Side chains at the interface of a nanobody and a SnoaL-like protein

The surface this nanobody covers is a largely helical, alanine-rich patch, bordered by loops and strands, on a SnoaL-like domain-containing protein from Actinomycetes. All structures and outcomes here come from computation, not experiment.

Target sequence: MTTRTPTVLDRYIGLADRAVHEEAALQELLALFAPGATVRIGPEPVRGREAVAAFYRAHFAALADSRHYWNTTVLEDGTLRAEWAAAARTADGGLMTVAGVEHARVDADGLIADLHNTFTRPPG

Starting binder sequence: QLQLVESGGGLVQAGGSLRLSCTASGSALAMGWFRQGPGKEREFVAVIRADGITAYYVDSVKGRFTISRDNAKNTLYLQMNSLKSEDTAVYYCAAVTLTWGSYIYWGKGTRVTVSS

Computed backbone of the complex, before any changes:
């Protein structure tokens, strides 16, 4: 059995389910971003280390649990692409499913400089 | 449109206390407090889940600040004790809905000034 070395995008998605429950996992996820990173998951982008951290803390606080599955591709220009899907329990006890495609641009230090999600099954 | 209205800010001496309130026009999956000091980016202060029990704090406020919510009133609170000059900021209420088109709603903010 052969496994590919995980990309930073694989590490990011792989941490998401743990980050709902574990401060250490959230800190690992945040450390994957460049200091000036731009993140667009919903309709408005957020920029910079503090704003990205604030976004993810708010995002994960809204979830009680989640399970992600994904596949990644490295594009010719080095951009990372992942198709992903998840089931989640919201913090009020509800259930949702969500899916999308994420693109990550990686800087020279191997950190995510730009992360852009497009939902294929939006939350809600 | 979820509306958030903060109150309770003001001028206080170092070592003093303030209680911030935020009333939301509807329910949210999580609510939190963020702050923006002069010349800084908005930073996380505290967040509480819909259960009204599970809360997380930035390290610099642990033991001094307590977040709470009253879900029946859609109201969020921040009790701030042992205030320091570095707590001076505009404090923003946030509500997380995770709905397409609007992930996080923000209030207009309430100013807290801690004098030495």
């Amino acid at each position: 059995m052969t496994t590919r070395t995980p990309t930073v995008l694989d590490r990011y998605i792989g941490l998401a389910d743990r980050a709902v429950h574990e401060e250490a996992a959230l800190q690992e996820l945040l450390a994957l971003f460049a200091p000036g990173a731009t993140v667009r998951i919903g309709p408005e982008p957020v920029r910079g280390r503090e704003a990205v951290a604030a976004f993810y803390r708010a995002h994960f606080a809204a979830l009680a649990d989640s399970r992600h599955y994904w596949n990644t591709t490295v594009l010719e220009d080095g951009t990372l692409r992942a198709e992903w899907a998840a089931a989640a329990r919201t913090a009020d006890g509800g259930l949702m499913t969500v899916a999308g495609v994420e693109h990550a641009r990686v800087d020279a230090d191997g950190l995510i400089a730009d992360l852009h999600n497009t939902f294929t099954r939006p939350p809600g | 449109q979820l509306q958030l209205v903060e109150s309770g800010g003001g001028l206080v001496q170092a070592g003093g206390s303030l209680r911030l309130s935020c009333t939301a026009s509807g329910s949210a999956l999580a609510m939190g407090w963020f702050r923006q000091g002069p010349g800084k980016e908005r930073e996380f202060v505290a967040v509480i889940r819909a259960d009204g029990i599970t809360a997380y704090y930035v390290d610099s406020v642990k033991g001094r600040f307590t977040i709470s919510r009253d879900n029946a009133k859609n109201t969020l609170y921040l009790q701030m004790n042992s205030l320091k000059s570095e707590d001076t900021a505009v404090y923003y209420c946030a509500a997380v809905t995770l709905t397409w088109g609007s992930y996080i709603y923000w209030g207009k903010g309430t100013r807290v000034t801690v004098s030495s």

Residues are numbered sequentially along each chain, not by an antibody scheme. Each trial makes replacements in the binder, building on the best design so far, and is compared with that design.

Q: Binder S102 only grazes target P43. Is the predicted effect of S to L at position 102 on affinity positive, negative, or null?

A: Negative. L102 rests on target M96, while binder Y56 meets target R57 and binder W106 hydrogen-bonds to target E44. These added contacts do not explain the decline.

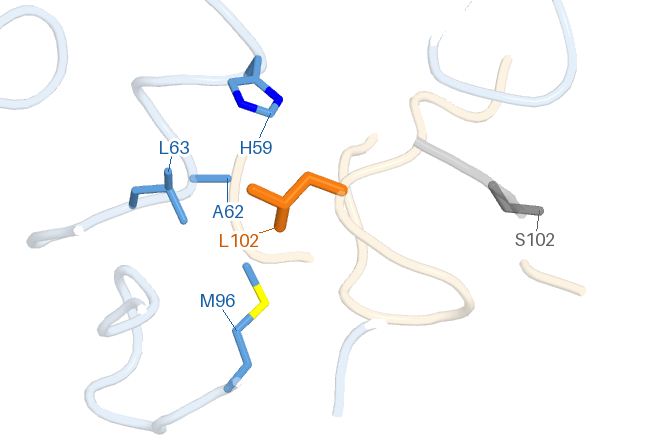
S to L at position 102 near target H59, A62, L63 and M96, with the old side chain gray, the new one orange and target residues blue. These views use one predicted model apiece and draw its polar contacts as dashes; the text follows the consensus of the predictions, so the two can differ.

Q: Binder R49 touches target A61 and hydrogen-bonds to the target's L63 backbone, and binder A50 lies against target A91 and D92. Could R to I at position 49 with A to K at position 50 give a tighter hold?

A: No, a looser hold is predicted. No reliable bound arrangement emerges. Isoleucine's side chain cannot hydrogen-bond, which may matter, but either replacement could be responsible.

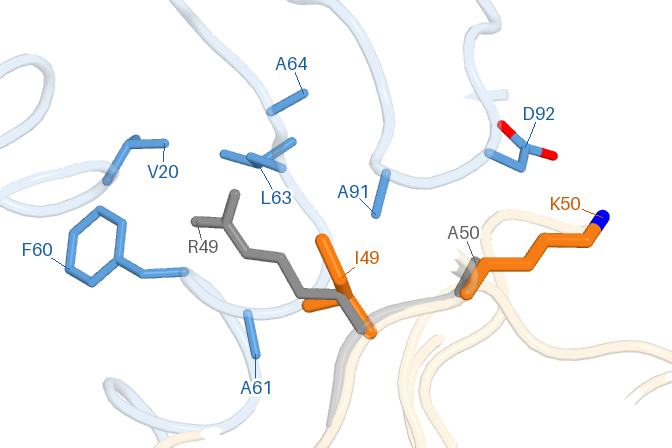
R to I at position 49 and A to K at position 50, overlaid on the earlier pose near target A61, L63, A91 and D92.

Q: Binder W100 touches target P122, and binder Y103 touches target I41, F55, F119 and P123. Is binding impaired by W to M at position 100 with Y to V at position 103?

A: Yes, predicted binding is impaired. The binder's placement becomes uncertain, so contacts cannot show why.

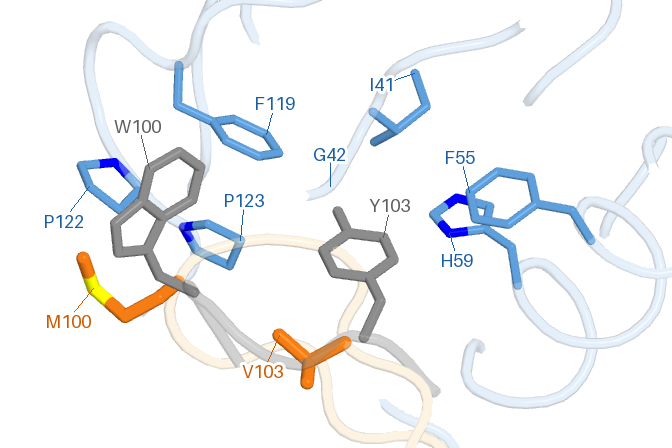
W to M at position 100 and Y to V at position 103, near target I41, F55, F119, P122 and P123.

Q: Binder S102 still makes only glancing contact with target P43. Is the predicted effect of S to T at position 102 positive, negative, or null?

A: Positive, and T102 is carried forward. It packs against target F55 and H59 and hydrogen-bonds to H59. Threonine probably suits this spot by offering a methyl group to the rings while keeping a hydroxyl. Elsewhere, binder E43 no longer sits near the like-charged target E50, and binder W100 leaves target P122.

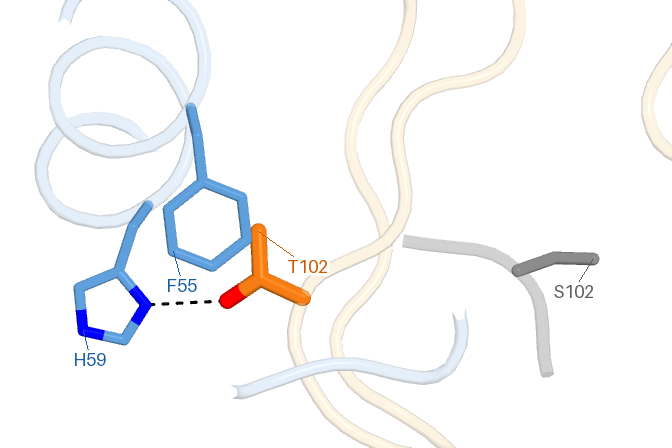
S to T at position 102 beside target F55 and H59, with the old binder overlaid on the new pose.

Q: Binder V96 sits against target A58. Could V to A at position 96 tighten the hold?

A: No, the modelled hold loosens. A96 keeps no consistent contact with the target, probably because alanine is too short to reach the helix.

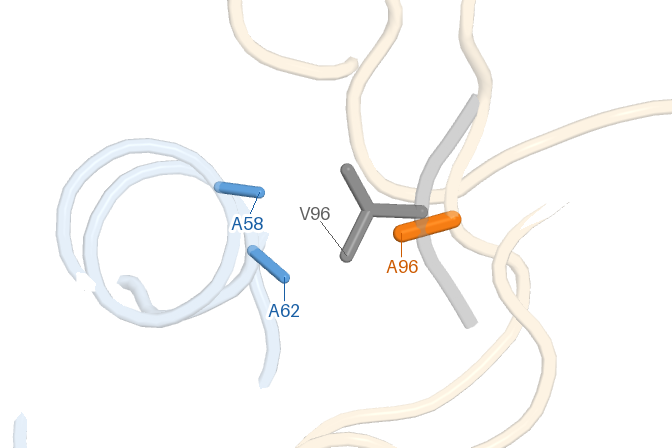
V to A at position 96, near target A58 and A62.

Q: Binder R49 now hydrogen-bonds to the target backbone at V20, F60, A61 and L63, and binder V96 touches target A58. Is binding impaired by R to W at position 49 with V to Y at position 96?

A: Yes, severely, according to the prediction. The complex cannot be modelled with confidence. Either large ring might crowd the interface.

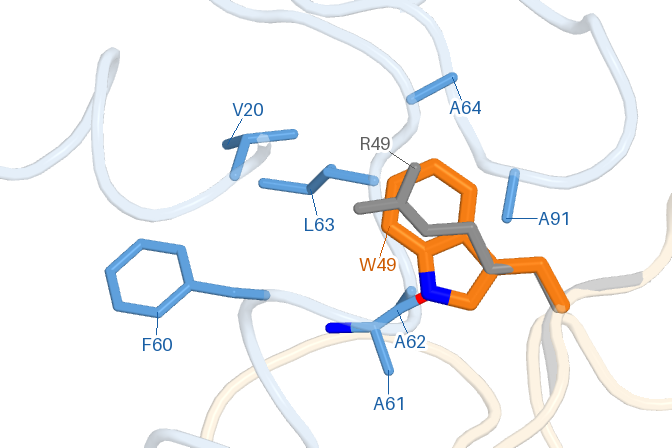
R to W at position 49, overlaid on the earlier pose near target V20, F60, A61 and L63.

Q: Binder L29 contacts target A62, T90 and D92, and binder I104 contacts target A58. Is the computed effect of L to I at position 29 with I to P at position 104 positive, negative, or null?

A: Strongly negative. There is no dependable pose to inspect. Proline may distort the binder's loop, or isoleucine's branching may fit poorly.

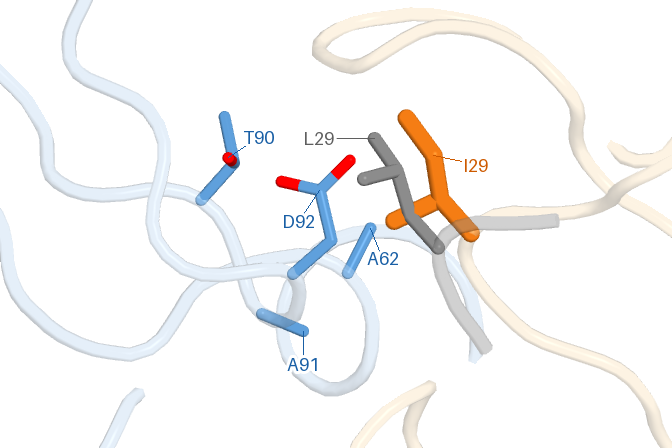
L to I at position 29, near target A62, T90, A91 and D92.

Q: Binder A30 rests on target A61, while binder Y56 only brushes target E23 and R57. Could A to L at position 30 with Y to N at position 56 give a tighter hold?

A: No, a much looser hold is expected. The binder finds no convincing placement. Leucine may lack room against the helix, though losing the tyrosine could also contribute.

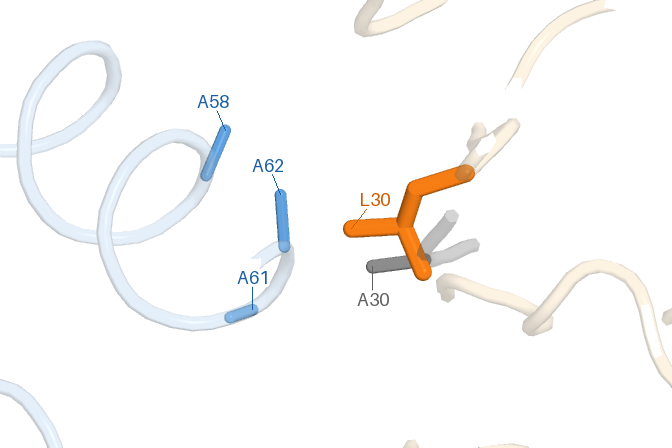
A to L at position 30, near target A58, A61 and A62.

Q: Binder T102 touches target F55 and H59 and hydrogen-bonds to the latter. Is binding impaired by T to P at position 102?

A: Yes, predicted binding is greatly impaired. P102 packs against target I41, F55 and H59, but the hydrogen bond is gone. Packing alone seems insufficient here, and proline may also strain the loop.

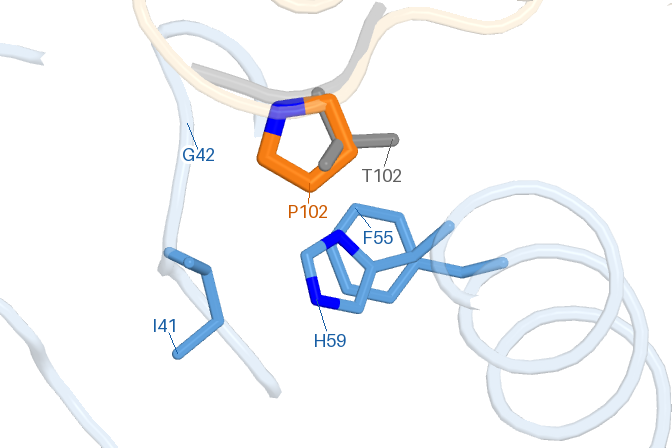
T to P at position 102, near target I41, G42, F55 and H59.

Q: Binder R49 bonds to the target backbone at V20, F60, A61 and L63, and lies against target A61 and A91. Is the predicted effect of R to K at position 49 positive, negative, or null?

A: Strongly positive, and K49 joins T102 in the best design so far. Lysine keeps the packing and the hydrogen bonds to target V20 and L63, while binder R42 gains a salt bridge with target E50. Although some bonds are lost, lysine's compact charged tip may fit better among the backbone carbonyls.

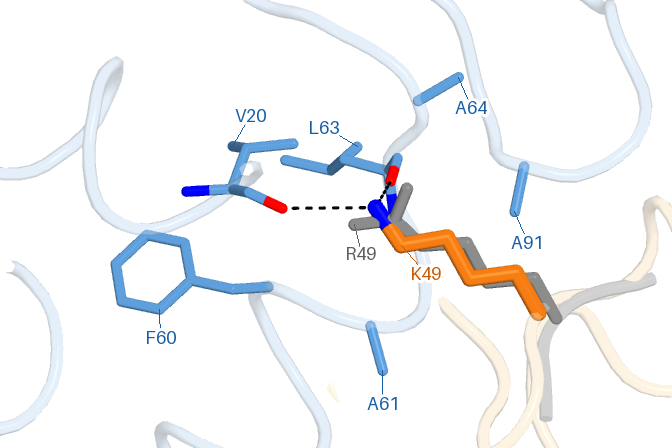
R to K at position 49, near target V20, F60, A61, L63 and A91.

Q: Binder L29 nestles against target A62, T90 and D92, and binder V96 against target A58. Could L to R at position 29 with V to M at position 96 tighten the hold?

A: No, the computed hold is far looser. The pose is unresolved. Both side chains grow longer and one gains a charge, so either may upset close packing.

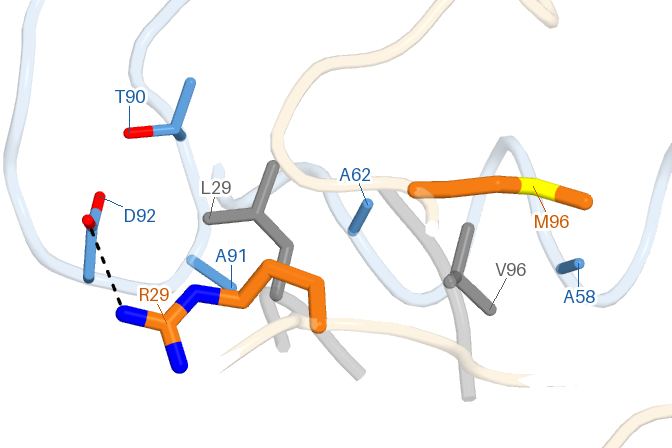
L to R at position 29 and V to M at position 96, near target A58, A62, T90 and D92.

Q: Binder K49 bonds to the target backbone at V20 and L63, and binder A50 touches target A91 and D92. Is binding impaired by K to I at position 49 with A to W at position 50?

A: Yes, a large loss is predicted. No trustworthy complex results. Lost hydrogen bonds and tryptophan's bulk against the target loop are both plausible causes.

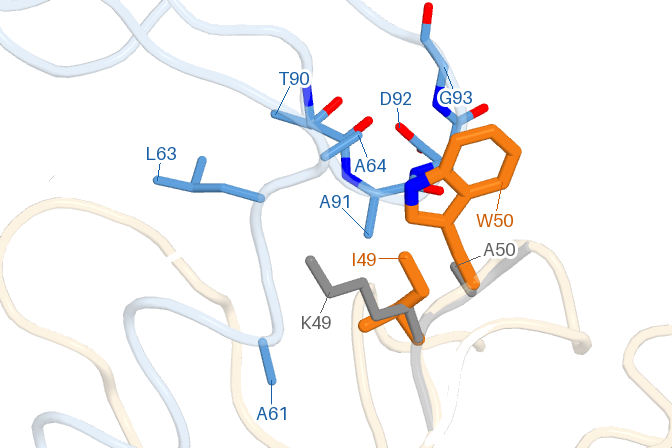
K to I at position 49 and A to W at position 50, overlaid on the earlier pose near target L63, A91 and D92.

Q: Binder L98 contacts target A62 and M96, and binder I104 contacts target A54 and A58. Is the modelled effect of L to H at position 98 with I to Y at position 104 positive, negative, or null?

A: Negative. Y104 keeps the same partners, but H98 only skims target A62, and binder T102 loses target F55. Polar histidine may suit this nonpolar patch poorly, though its effect is not isolated.

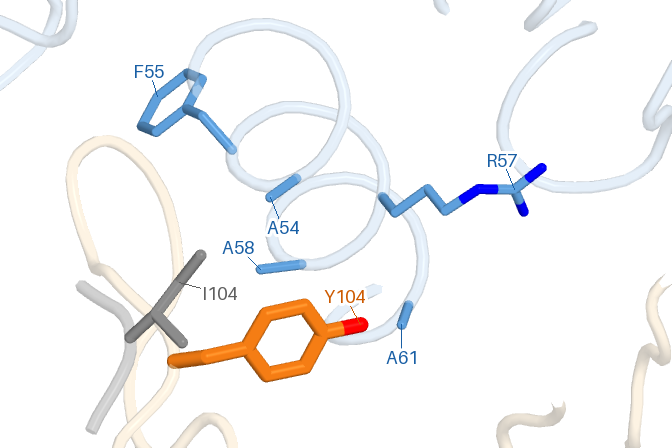
I to Y at position 104, near target A54, F55, R57 and A58.

Q: Binder T102 sits against target F55 and hydrogen-bonds to target H59. Could T to L at position 102 give a tighter hold?

A: No, a far looser one is predicted. The binder cannot be placed reliably. Leucine is larger and has no hydroxyl, so it probably cannot reproduce threonine's fit.

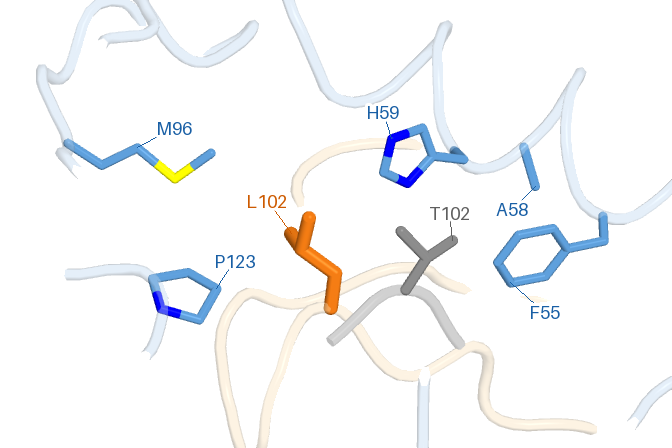
T to L at position 102, near target F55, H59 and M96.

Q: Binder I104 covers target A54 and A58. Is binding impaired by I to R at position 104?

A: Yes, modelled binding falls sharply. R104 makes no lasting target contact, the binder shifts, and the salt bridge from binder R42 to target E50 disappears. A long, charged side chain is probably a poor partner for the alanine methyl groups.

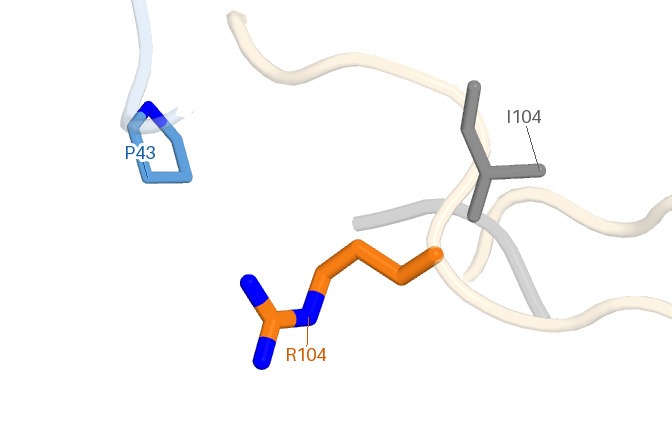
I to R at position 104 with target P43 drawn and the old binder overlaid on the new pose.

Q: Binder L29 touches target A62, T90 and D92, and binder K49 reaches the target backbone at V20 and L63. Is the predicted effect of L to F at position 29 with K to N at position 49 positive, negative, or null?

A: Strongly negative. The bound geometry is uncertain. Asparagine may be too short to reach the backbone, or phenylalanine too bulky for its site.

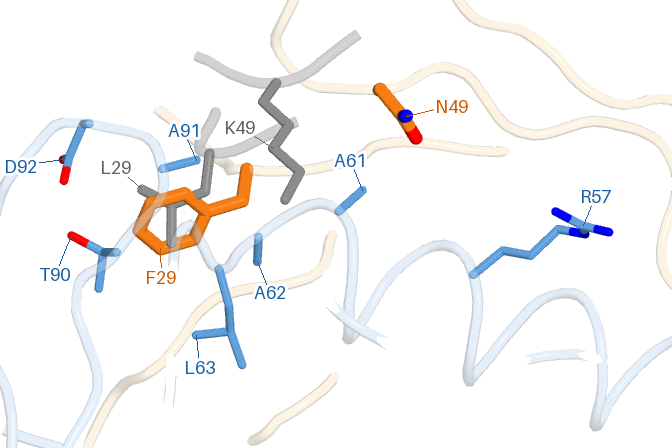
L to F at position 29 and K to N at position 49, near target A62, L63, T90 and D92.

Q: By now, binder W100 scarcely meets target G42 and P43, and binder Y103 rests on target P43 and E44. Could W to G at position 100 with Y to R at position 103 tighten the hold?

A: Yes, a tighter hold is predicted, and both replacements are kept. The G100 backbone hydrogen-bonds to the backbone of target P123, and R103 lies against target P43. Glycine's flexibility may let the chains approach, but neither replacement can be credited alone.

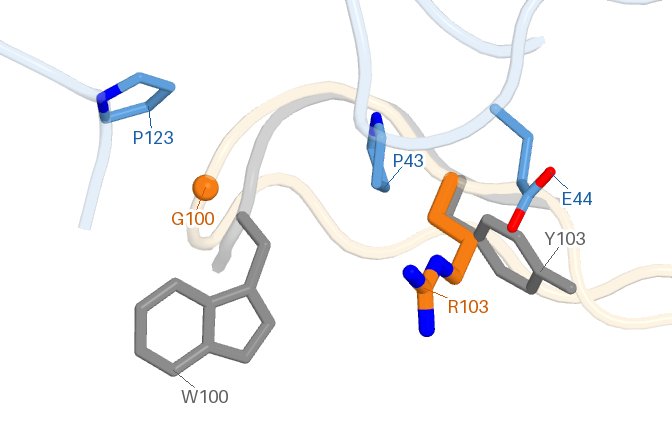
W to G at position 100 and Y to R at position 103, near target P43, E44 and P123.

The best design overall carries K49, G100, T102 and R103, and is predicted to bind far better than the starting design, with a confidently modelled interface.

Final binder sequence: QLQLVESGGGLVQAGGSLRLSCTASGSALAMGWFRQGPGKEREFVAVIKADGITAYYVDSVKGRFTISRDNAKNTLYLQMNSLKSEDTAVYYCAAVTLTGGTRIYWGKGTRVTVSS

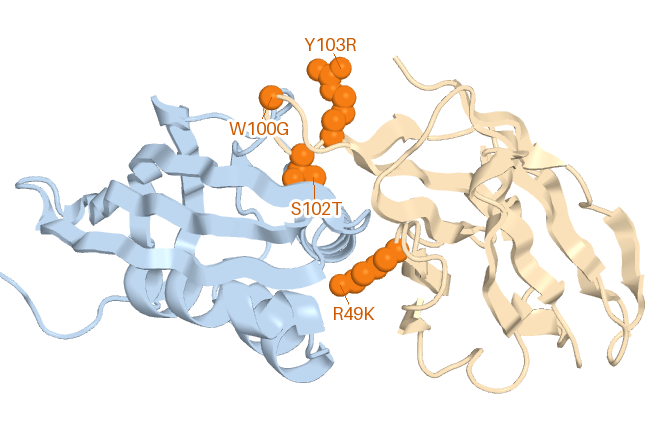
The whole final complex, with the target pale blue, the binder pale orange and side chains that differ from the start as orange spheres.

Against this target, the predictions favor close nonpolar packing along the helix and its neighbors, supported by well-placed polar groups. The clearest preferences are lysine at binder position 49, reaching the target backbone at V20 and L63, and threonine at 102, combining packing with a hydrogen bond to target H59. Binder V96 and I104 supply branched nonpolar contacts to target A58.

Paired trials give less direct support for leucine at binder positions 29 and 98, alanine at 30 and 50, and glycine at 100 together with arginine at 103. The salt bridge from binder R42 to target E50 may also help, though it is not tested directly.

The predictions disfavor leucine or proline at binder position 102, alanine at 96 and arginine at 104. More tentatively, they argue against losing the long, positive side chain at 49 or adding bulk at 30, 50 and 96.